# Side-chain swaps in a minibinder against a CopG family regulator

The target was a CopG family transcriptional regulator from Eggerthellaceae.

Target sequence: MKTKPIGIRFDQGEYDLISDYARREGETFSEVVRKGAICYVSPDHFKGYRSLAQLASSAKVDDMELLFGQFLDDFVHAHDKRSLIEEEPEWKGDPGRWRYDFAAAAHKLSHDNDVAVPRWVLKDEYVAETPYYAFGTTNPEFQAYLRETTPREYQWHNLFLGENVLSRA

Starting binder: SKIRDIIEEGLEILVTGEFRSPEEASEFIIEFANEKAREMRLSREQVRLLRQIVNIIVGMIKEYGRISESISKSVLDVVDEIVN

The two are predicted to dock like this:
């Protein structure tokens, strides 16, 4: 729902700069002003970055591998990293192990970026009841490798996915 | 399976080949897998799975410096679990 219109005055130099940019990009003057204001006050929103909670509420689990990879890329560039992990996900359907993966990711991202670990991450429901090993492997030598190399934040959630859990392409 | 064939061939080269550094070996397996995925016209889901396996192999090269025959066998066992 759009609010009522407002008037804004620009001096001639400001007007010329915005008008020239709008013409070059094929946008209206008002579009440039609106996008610029949103970008200034909320650059992550302007870029369309979604939080873990937003992914949980809106995405199909079948698409989650791709979307989570995109989230990790977005997180690297985000201005307000805490806002992307702070809100507890509310899954609409059965997330499978993604419930634990999201908590573990938020846990490690918080430590890696010197941000407080969100309280929801530490709840018991985000610790897998049985150890998860990458690919569901039962191979004991592979499991040993995973135990030796998985970051401690992931192990805290009983996930053993290997060293490069957040270095997705 | 196409993924198993690609991984088996790549691992054989990693085990028997002479690489100047772990970085060179890692670059090899990444490029090898990408080329094979195109040649064999893997689906989007197959490419995703292949990349996950390659990422693990790269992690093992980083951790151990190279891929031994023992490690290669363990990886193939896991691939067999995935595709069977």
């Amino acid at each position: 729902m759009k609010t009522k219109p407002i008037g804004i005055r620009f001096d001639q130099g400001e007007y010329d700069l915005i008008s020239d940019y709008a013409r070059r990009e094929g946008e209206t003057f008002s579009e440039v002003v609106r996008k610029g204001a949103i970008c200034y006050v909320s650059p992550d929103h302007f870029k369309g970055y979604r939080s873990l909670a937003q992914l949980a509420s809106s995405a199909k689990v079948d698409d989650m591998e791709l979307l989570f990879g995109q989230f990790l890329d977005d997180f690297v560039h985000a201005h307000d990293k805490r806002s992307l992990i702070e809100e507890e996900p509310e899954w609409k359907g059965d997330p499978g192990r993604w419930r634990y993966d999201f908590a573990a990711a938020a846990h490690k991202l918080s430590h890696d970026n010197d941000v407080a670990v969100p309280r929801w991450v530490l709840k018991d429901e985000y610790v897998a009841e049985t150890p998860y090993y990458a690919f569901g492997t039962t191979n004991p030598e592979f499991q040993a490798y995973l135990r030796e190399t998985t970051p401690r934040e992931y192990q805290w959630h009983n996930l053993f996915l290997g060293e490069n859990v957040l270095s997705r392409a | 399976s196409k993924i198993r064939d690609i991984i088996e061939e790549g691992l054989e080269i990693l085990v028997t080949g002479e690489f100047r550094s772990p970085e060179e070996a890692s670059e090899f397996i990444i490029e090898f897998a990408n080329e094979k995925a195109r040649e064999m016209r893997l689906s989007r889901e197959q490419v995703r799975l292949l990349r996950q396996i390659v990422n693990i192999i790269v992690g093992m090269i980083k951790e151990y410096g190279r891929i031994s025959e023992s490690i290669s066998k363990s990886v193939l066992d896991v691939v067999d679990e995935i595709v069977n």

All structures and outcomes here came from a structural model, so they are plausible predictions that no experiment has checked.

## R48->Y

The first candidate put tyrosine in place of R48, which sat on binder helix 3 against the target's E65. Computed binding hardly moved, and the starting design remained the incumbent. The ring also rested on E65, apparently an adequate substitute, although the binder's Q52 lost its hydrogen bond to that glutamate.

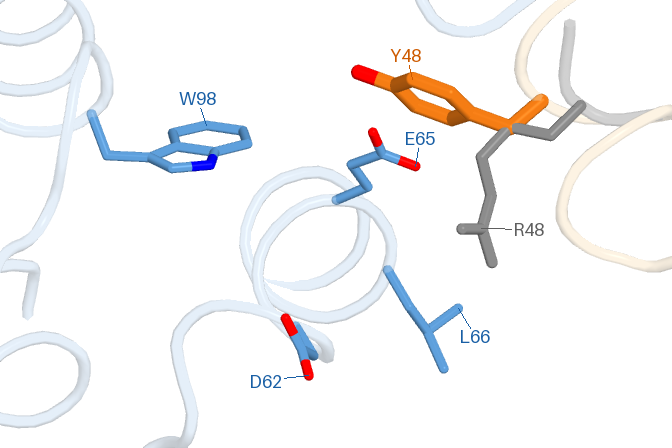
R48->Y, with the old side chain gray, the new one orange, and target residues D62, E65, L66 and W98 blue. Throughout, dashed lines are the polar contacts of just the one model drawn; the text counts only contacts that most of the models share.

## I53->F and M60->Q

Two helix 3 residues changed together: I53, which touched the target's F135, became phenylalanine, and M60, which lay against its F142 and Y145, became glutamine. The candidate came out far behind in the prediction, with no reliable placement on the target. Extra bulk or polarity may have disrupted the fit against these aromatic rings.

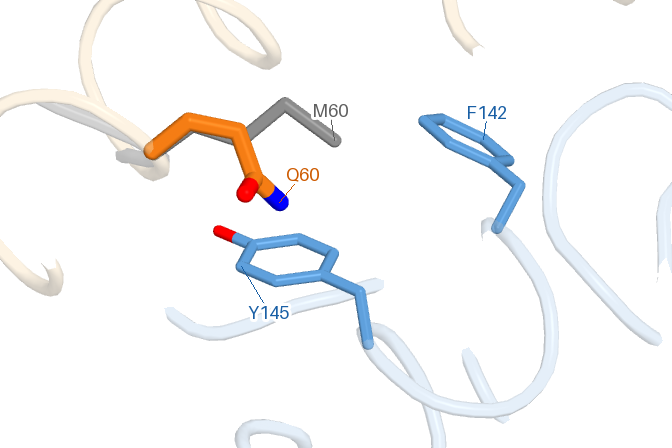
M60->Q, overlaid on the earlier design's pose, with target residues F142 and Y145.

## K62->H

Histidine replaced K62, a helix 3 lysine salt-bridged to the target's E163. Predicted binding stayed about level, and the swap was not kept. H62 made no lasting contact, suggesting that the salt bridge had been worth little.

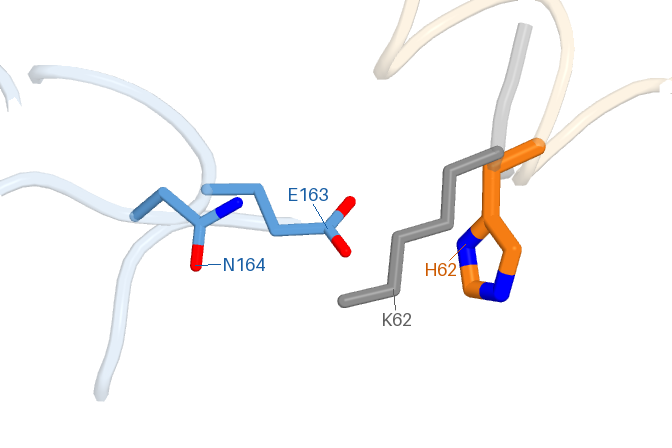
K62->H beside target residues E163 and N164.

## R48->I

The binder's R48, next to the target's E65, was then swapped for isoleucine. This candidate was predicted to bind more tightly and became the incumbent.

I48 still touched E65. Elsewhere, the binder's N55 gained a hydrogen bond to the target backbone at N164, while its D77 lost a bond to target N139 and its V78 left target F135. A compact, branched side chain may have fitted better than arginine or tyrosine, but the contacts gave no clear explanation.

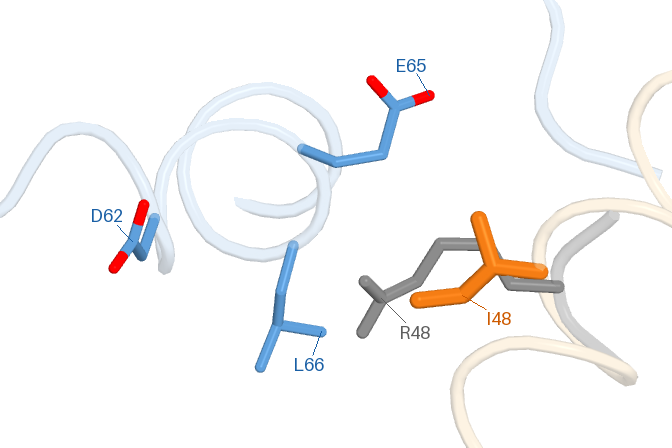
R48->I with target residues D62, E65 and L66.

## V58->F and E81->Y

V58 on helix 3, which grazed the target's N164, became phenylalanine. E81 on helix 4, hydrogen-bonded to the target's T137 and T138, became tyrosine. Computed binding went down sharply, and the model could not settle on a complex. Losing glutamate's hold on the threonines was a plausible cause, though the added bulk at 58 could also have mattered.

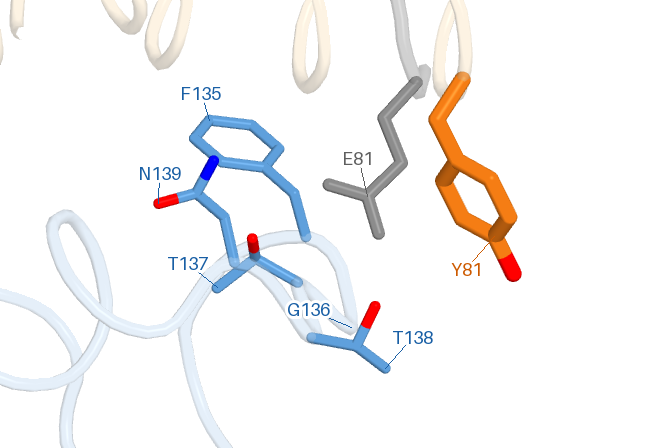
E81->Y beside the target stretch from F135 to N139.

## D77->K

Lysine reversed the charge of D77, a helix 4 residue now just within reach of the target's N139. The prediction was essentially a tie, so the incumbent stayed. K77 was equally peripheral, which probably explained the indifference to charge.

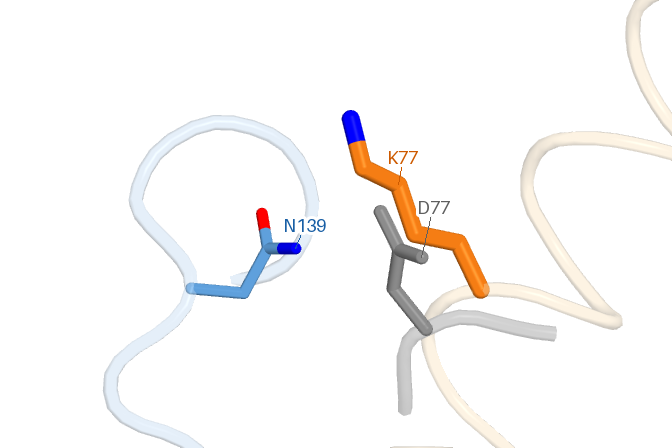
D77->K near target residue N139.

## N55->Q and E81->D

This candidate lengthened the binder's N55, hydrogen-bonded to target N164, into glutamine, and shortened its E81, bonded to target T137 and T138, into aspartate. It was predicted to bind more weakly.

Q55 kept a bond to N164 through its own backbone and touched target A169, but no longer bonded to N164's backbone. D81 seemed too short to hold the threonines. Either loss may have outweighed the contacts gained elsewhere.

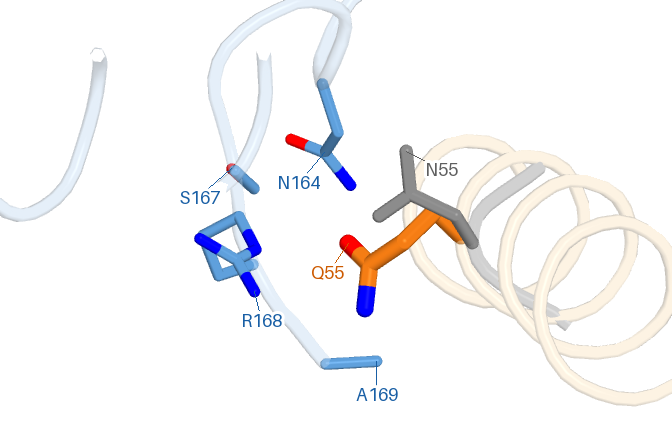
N55->Q with target residues N164, S167, R168 and A169.

## R51->P and I53->Q

On helix 3, proline replaced R51, which brushed the target's A169, and glutamine replaced I53, which leaned on its F135. The pair was predicted to diminish binding severely, leaving no trustworthy pose. Proline tends to break helices and glutamine is a more polar partner for phenylalanine, so either could have been responsible.

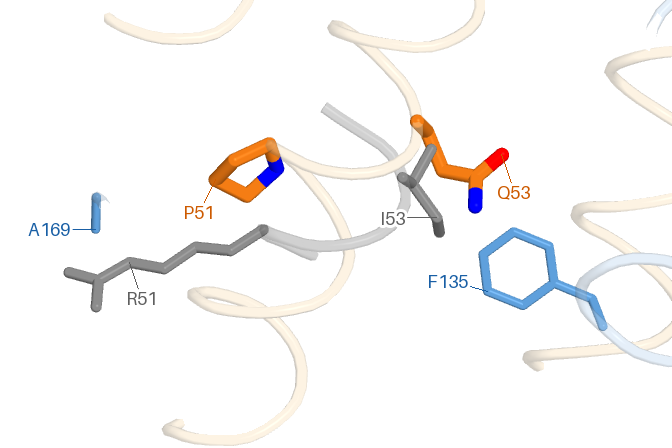
I53->Q and R51->P with target residues F135 and A169.

## V54->S and V78->R

V54 on helix 3, marginally in contact with the target's A169, became serine. V78 on helix 4, nestled against the target's N139 and F142, became arginine. In the prediction this candidate fell far behind, and its position was uncertain. A long, charged arginine probably suited valine's space poorly, although that swap was never tested alone.

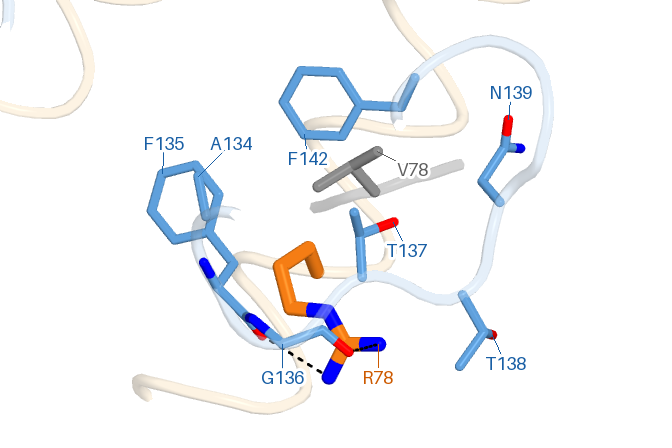
V78->R with target residues A134 through N139 and F142.

## Q52->M

Q52 on helix 3 hydrogen-bonded to the target's E65 while lying against its F135. With methionine in its place, computed binding went down. M52 kept the F135 contact but had no amide to donate a hydrogen bond to E65. That loss likely mattered more than a restored salt bridge between binder K62 and target E163.

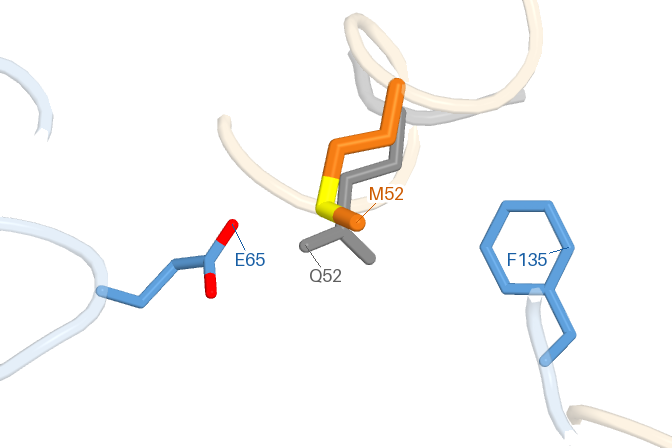
Q52->M with target residues E65 and F135.

## R51->D and Q52->F

Next, the binder's R51, at the edge of target A169, became aspartate, and its Q52, the partner of target E65 and F135, became phenylalanine. Predicted binding was far weaker, and no convincing complex emerged. Phenylalanine could not have supplied glutamine's hydrogen bond, and aspartate may have unsettled the helix.

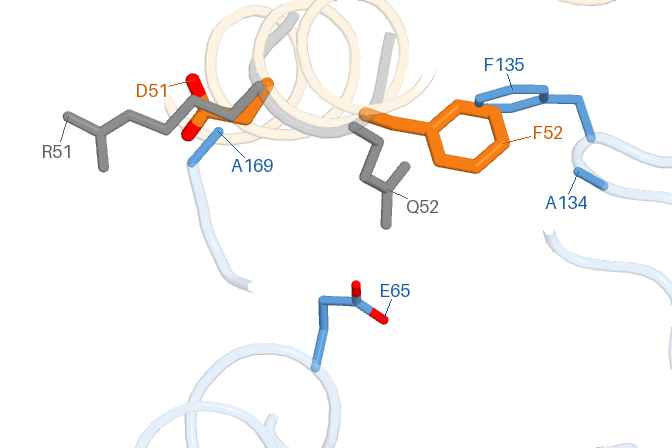
Q52->F and R51->D, overlaid on the earlier design's pose, with target residues E65, A134, F135 and A169.

## Q52->H and N55->S

Histidine took over from the binder's Q52, against target E65 and F135, and serine from its N55, bonded to target N164. The candidate came out behind in the prediction. H52 preserved both partners, including the hydrogen bond, whereas S55 lost the bond to N164's backbone. Serine may have been too short, though a cost from histidine could not be excluded.

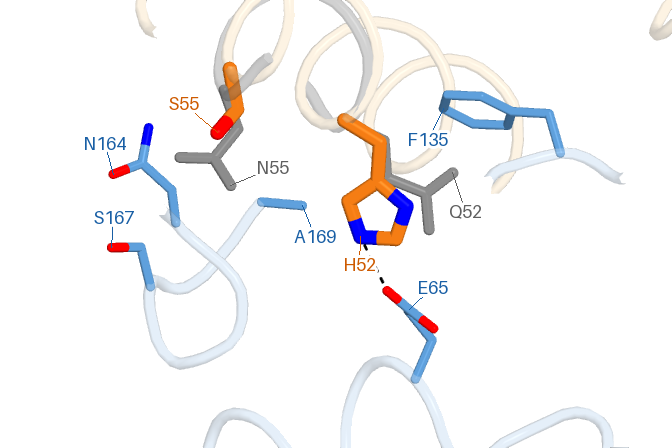
Q52->H and N55->S with target residues E65, F135, N164, S167 and A169.

## V54->R

Swapping V54, the helix 3 valine that skimmed the target's A169, for arginine was predicted to diminish binding. R54 formed a hydrogen bond to A169's backbone, but its neighbour N55 lost the one to the target backbone at N164. That may have been a poor exchange.

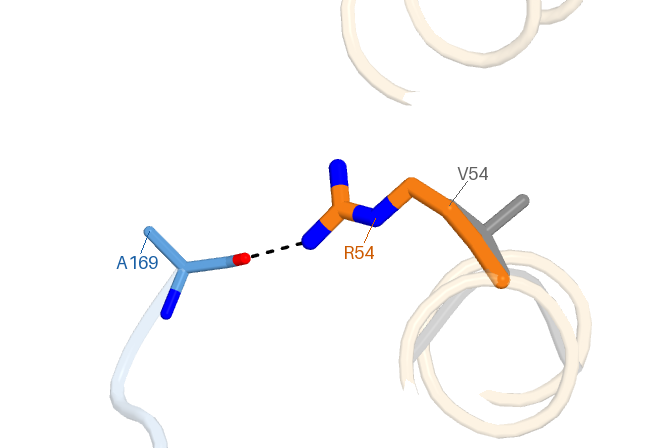
V54->R beside target residue A169.

## L49->W

L49 on helix 3, which rested on the target's F135, was enlarged to tryptophan. Computed binding dropped. W49 still met F135, and the binder's V78 gained contacts with target F135 and T137, so the contacts did not explain the decline. Perhaps the large ring fitted less comfortably.

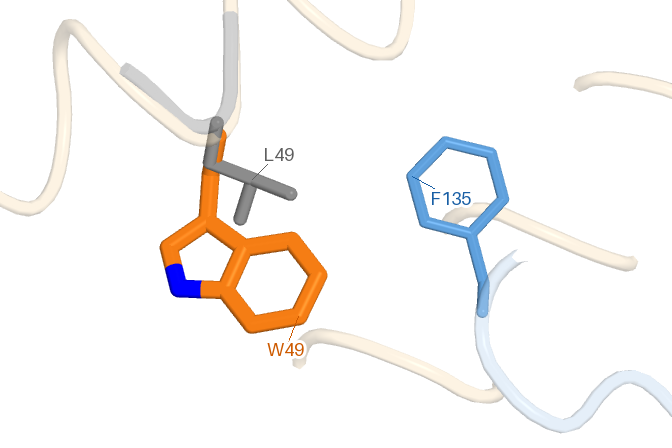
L49->W beside target residue F135.

## I56->Q

Glutamine replaced I56, a helix 3 residue set against the target's F135 and F142. This candidate came out far ahead in the prediction and took over as the incumbent.

Q56 kept both aromatic contacts and added a hydrogen bond to the target backbone at L161. The binder's G59 backbone also bonded to target Y145, and its S70 and S74 engaged target E141. Glutamine probably preserved the packing while reaching a polar group that isoleucine could not satisfy.

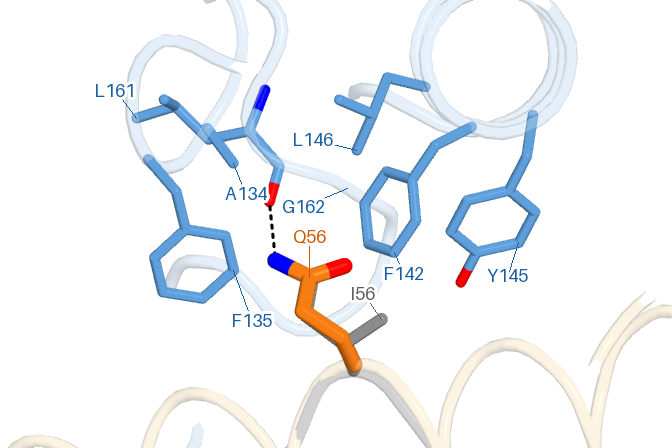
I56->Q among target residues including F135, F142, Y145 and L161.

## R51->E

The binder's R51, still only brushing target A169, became glutamate. Predicted binding was much the same, and the incumbent held. E51 found no stable partner, and the binder's N55 slipped off A169. Position 51 seemed too peripheral for its charge to matter.

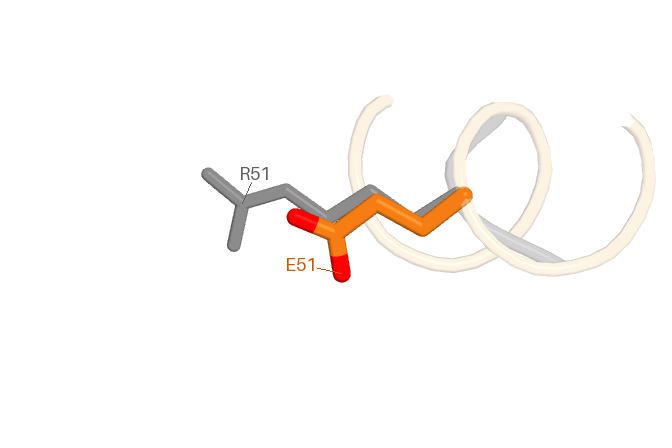
R51->E, with no target residue near enough to be drawn.

## E63->H and S74->N

E63 on helix 3 touched the target's Y145 and T149, close to its negatively charged E148 and E163. S74 on helix 4 hydrogen-bonded to the target's E141. With histidine at 63 and asparagine at 74, computed binding went up, and both swaps were carried forward.

H63 kept the old packing and hydrogen-bonded to E148. N74 rested on E141 and bonded to target N139, although some hydrogen bonds elsewhere disappeared. Relief of charge repulsion was a likely contributor, but neither swap was tested separately.

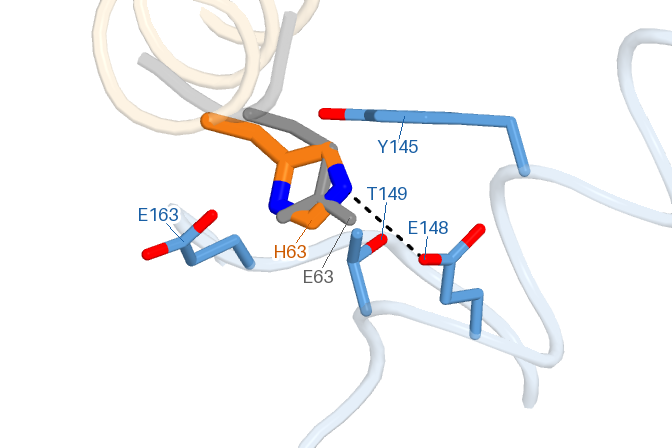
E63->H with target residues Y145, E148, T149 and E163.

## I48->E and H63->D

On helix 3, glutamate replaced I48, beside the target's E65, and aspartate replaced H63, beside its Y145, E148 and T149. The candidate was predicted to bind far more weakly. The binder shifted, neither new residue held a contact, and its G59 lost the bond to Y145. Repulsion from the target's glutamates, at either site or both, was the likely reason.

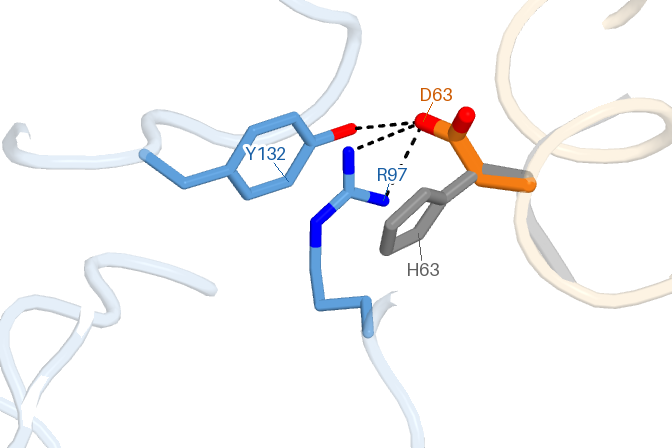
H63->D, with the old binder overlaid on the new pose, near target residues R97 and Y132.

## What this target wants from a binder

The best design carried R48->I, I56->Q, E63->H and S74->N, and was predicted to bind far more tightly than the start.

Final binder: SKIRDIIEEGLEILVTGEFRSPEEASEFIIEFANEKAREMRLSREQVILLRQIVNQIVGMIKHYGRISESISKNVLDVVDEIVN

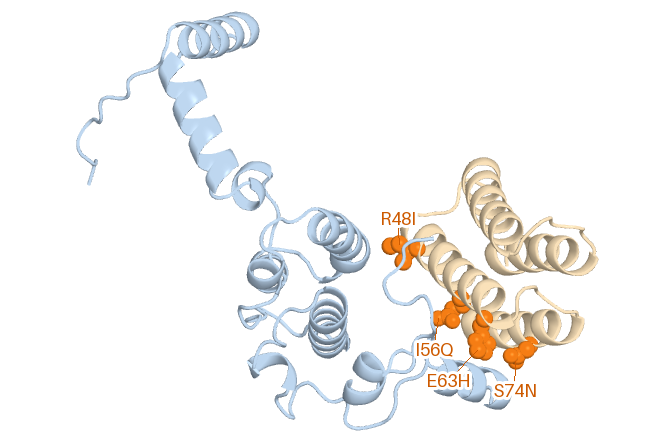
The final complex, with the target pale blue, the binder pale orange, and side chains that differ from the start as orange spheres.

The predictions favored covering the target's F135, F142 and Y145 with largely nonpolar side chains: L49, I53, M60 and Y64 on binder helix 3, and V78 and I82 on helix 4. Within that patch, the clearest single gain came from glutamine at 56, which combined packing with a hydrogen bond to the target backbone.

Around the patch, they favored polar binder residues with suitable reach: Q52 for target E65, N55 for target N164, and E81 for target T137 and T138. Isoleucine was preferred at 48, and H63 and N74 helped as a pair. Binder positions 51, 62 and 77 tolerated changes in charge.

The predictions disfavored tryptophan at 49, methionine at 52 and arginine at 54. Paired swaps also suggested, less certainly, avoiding proline within helix 3, bulky or polar replacements at 53, 60 and 78, and acidic side chains facing the target's glutamates.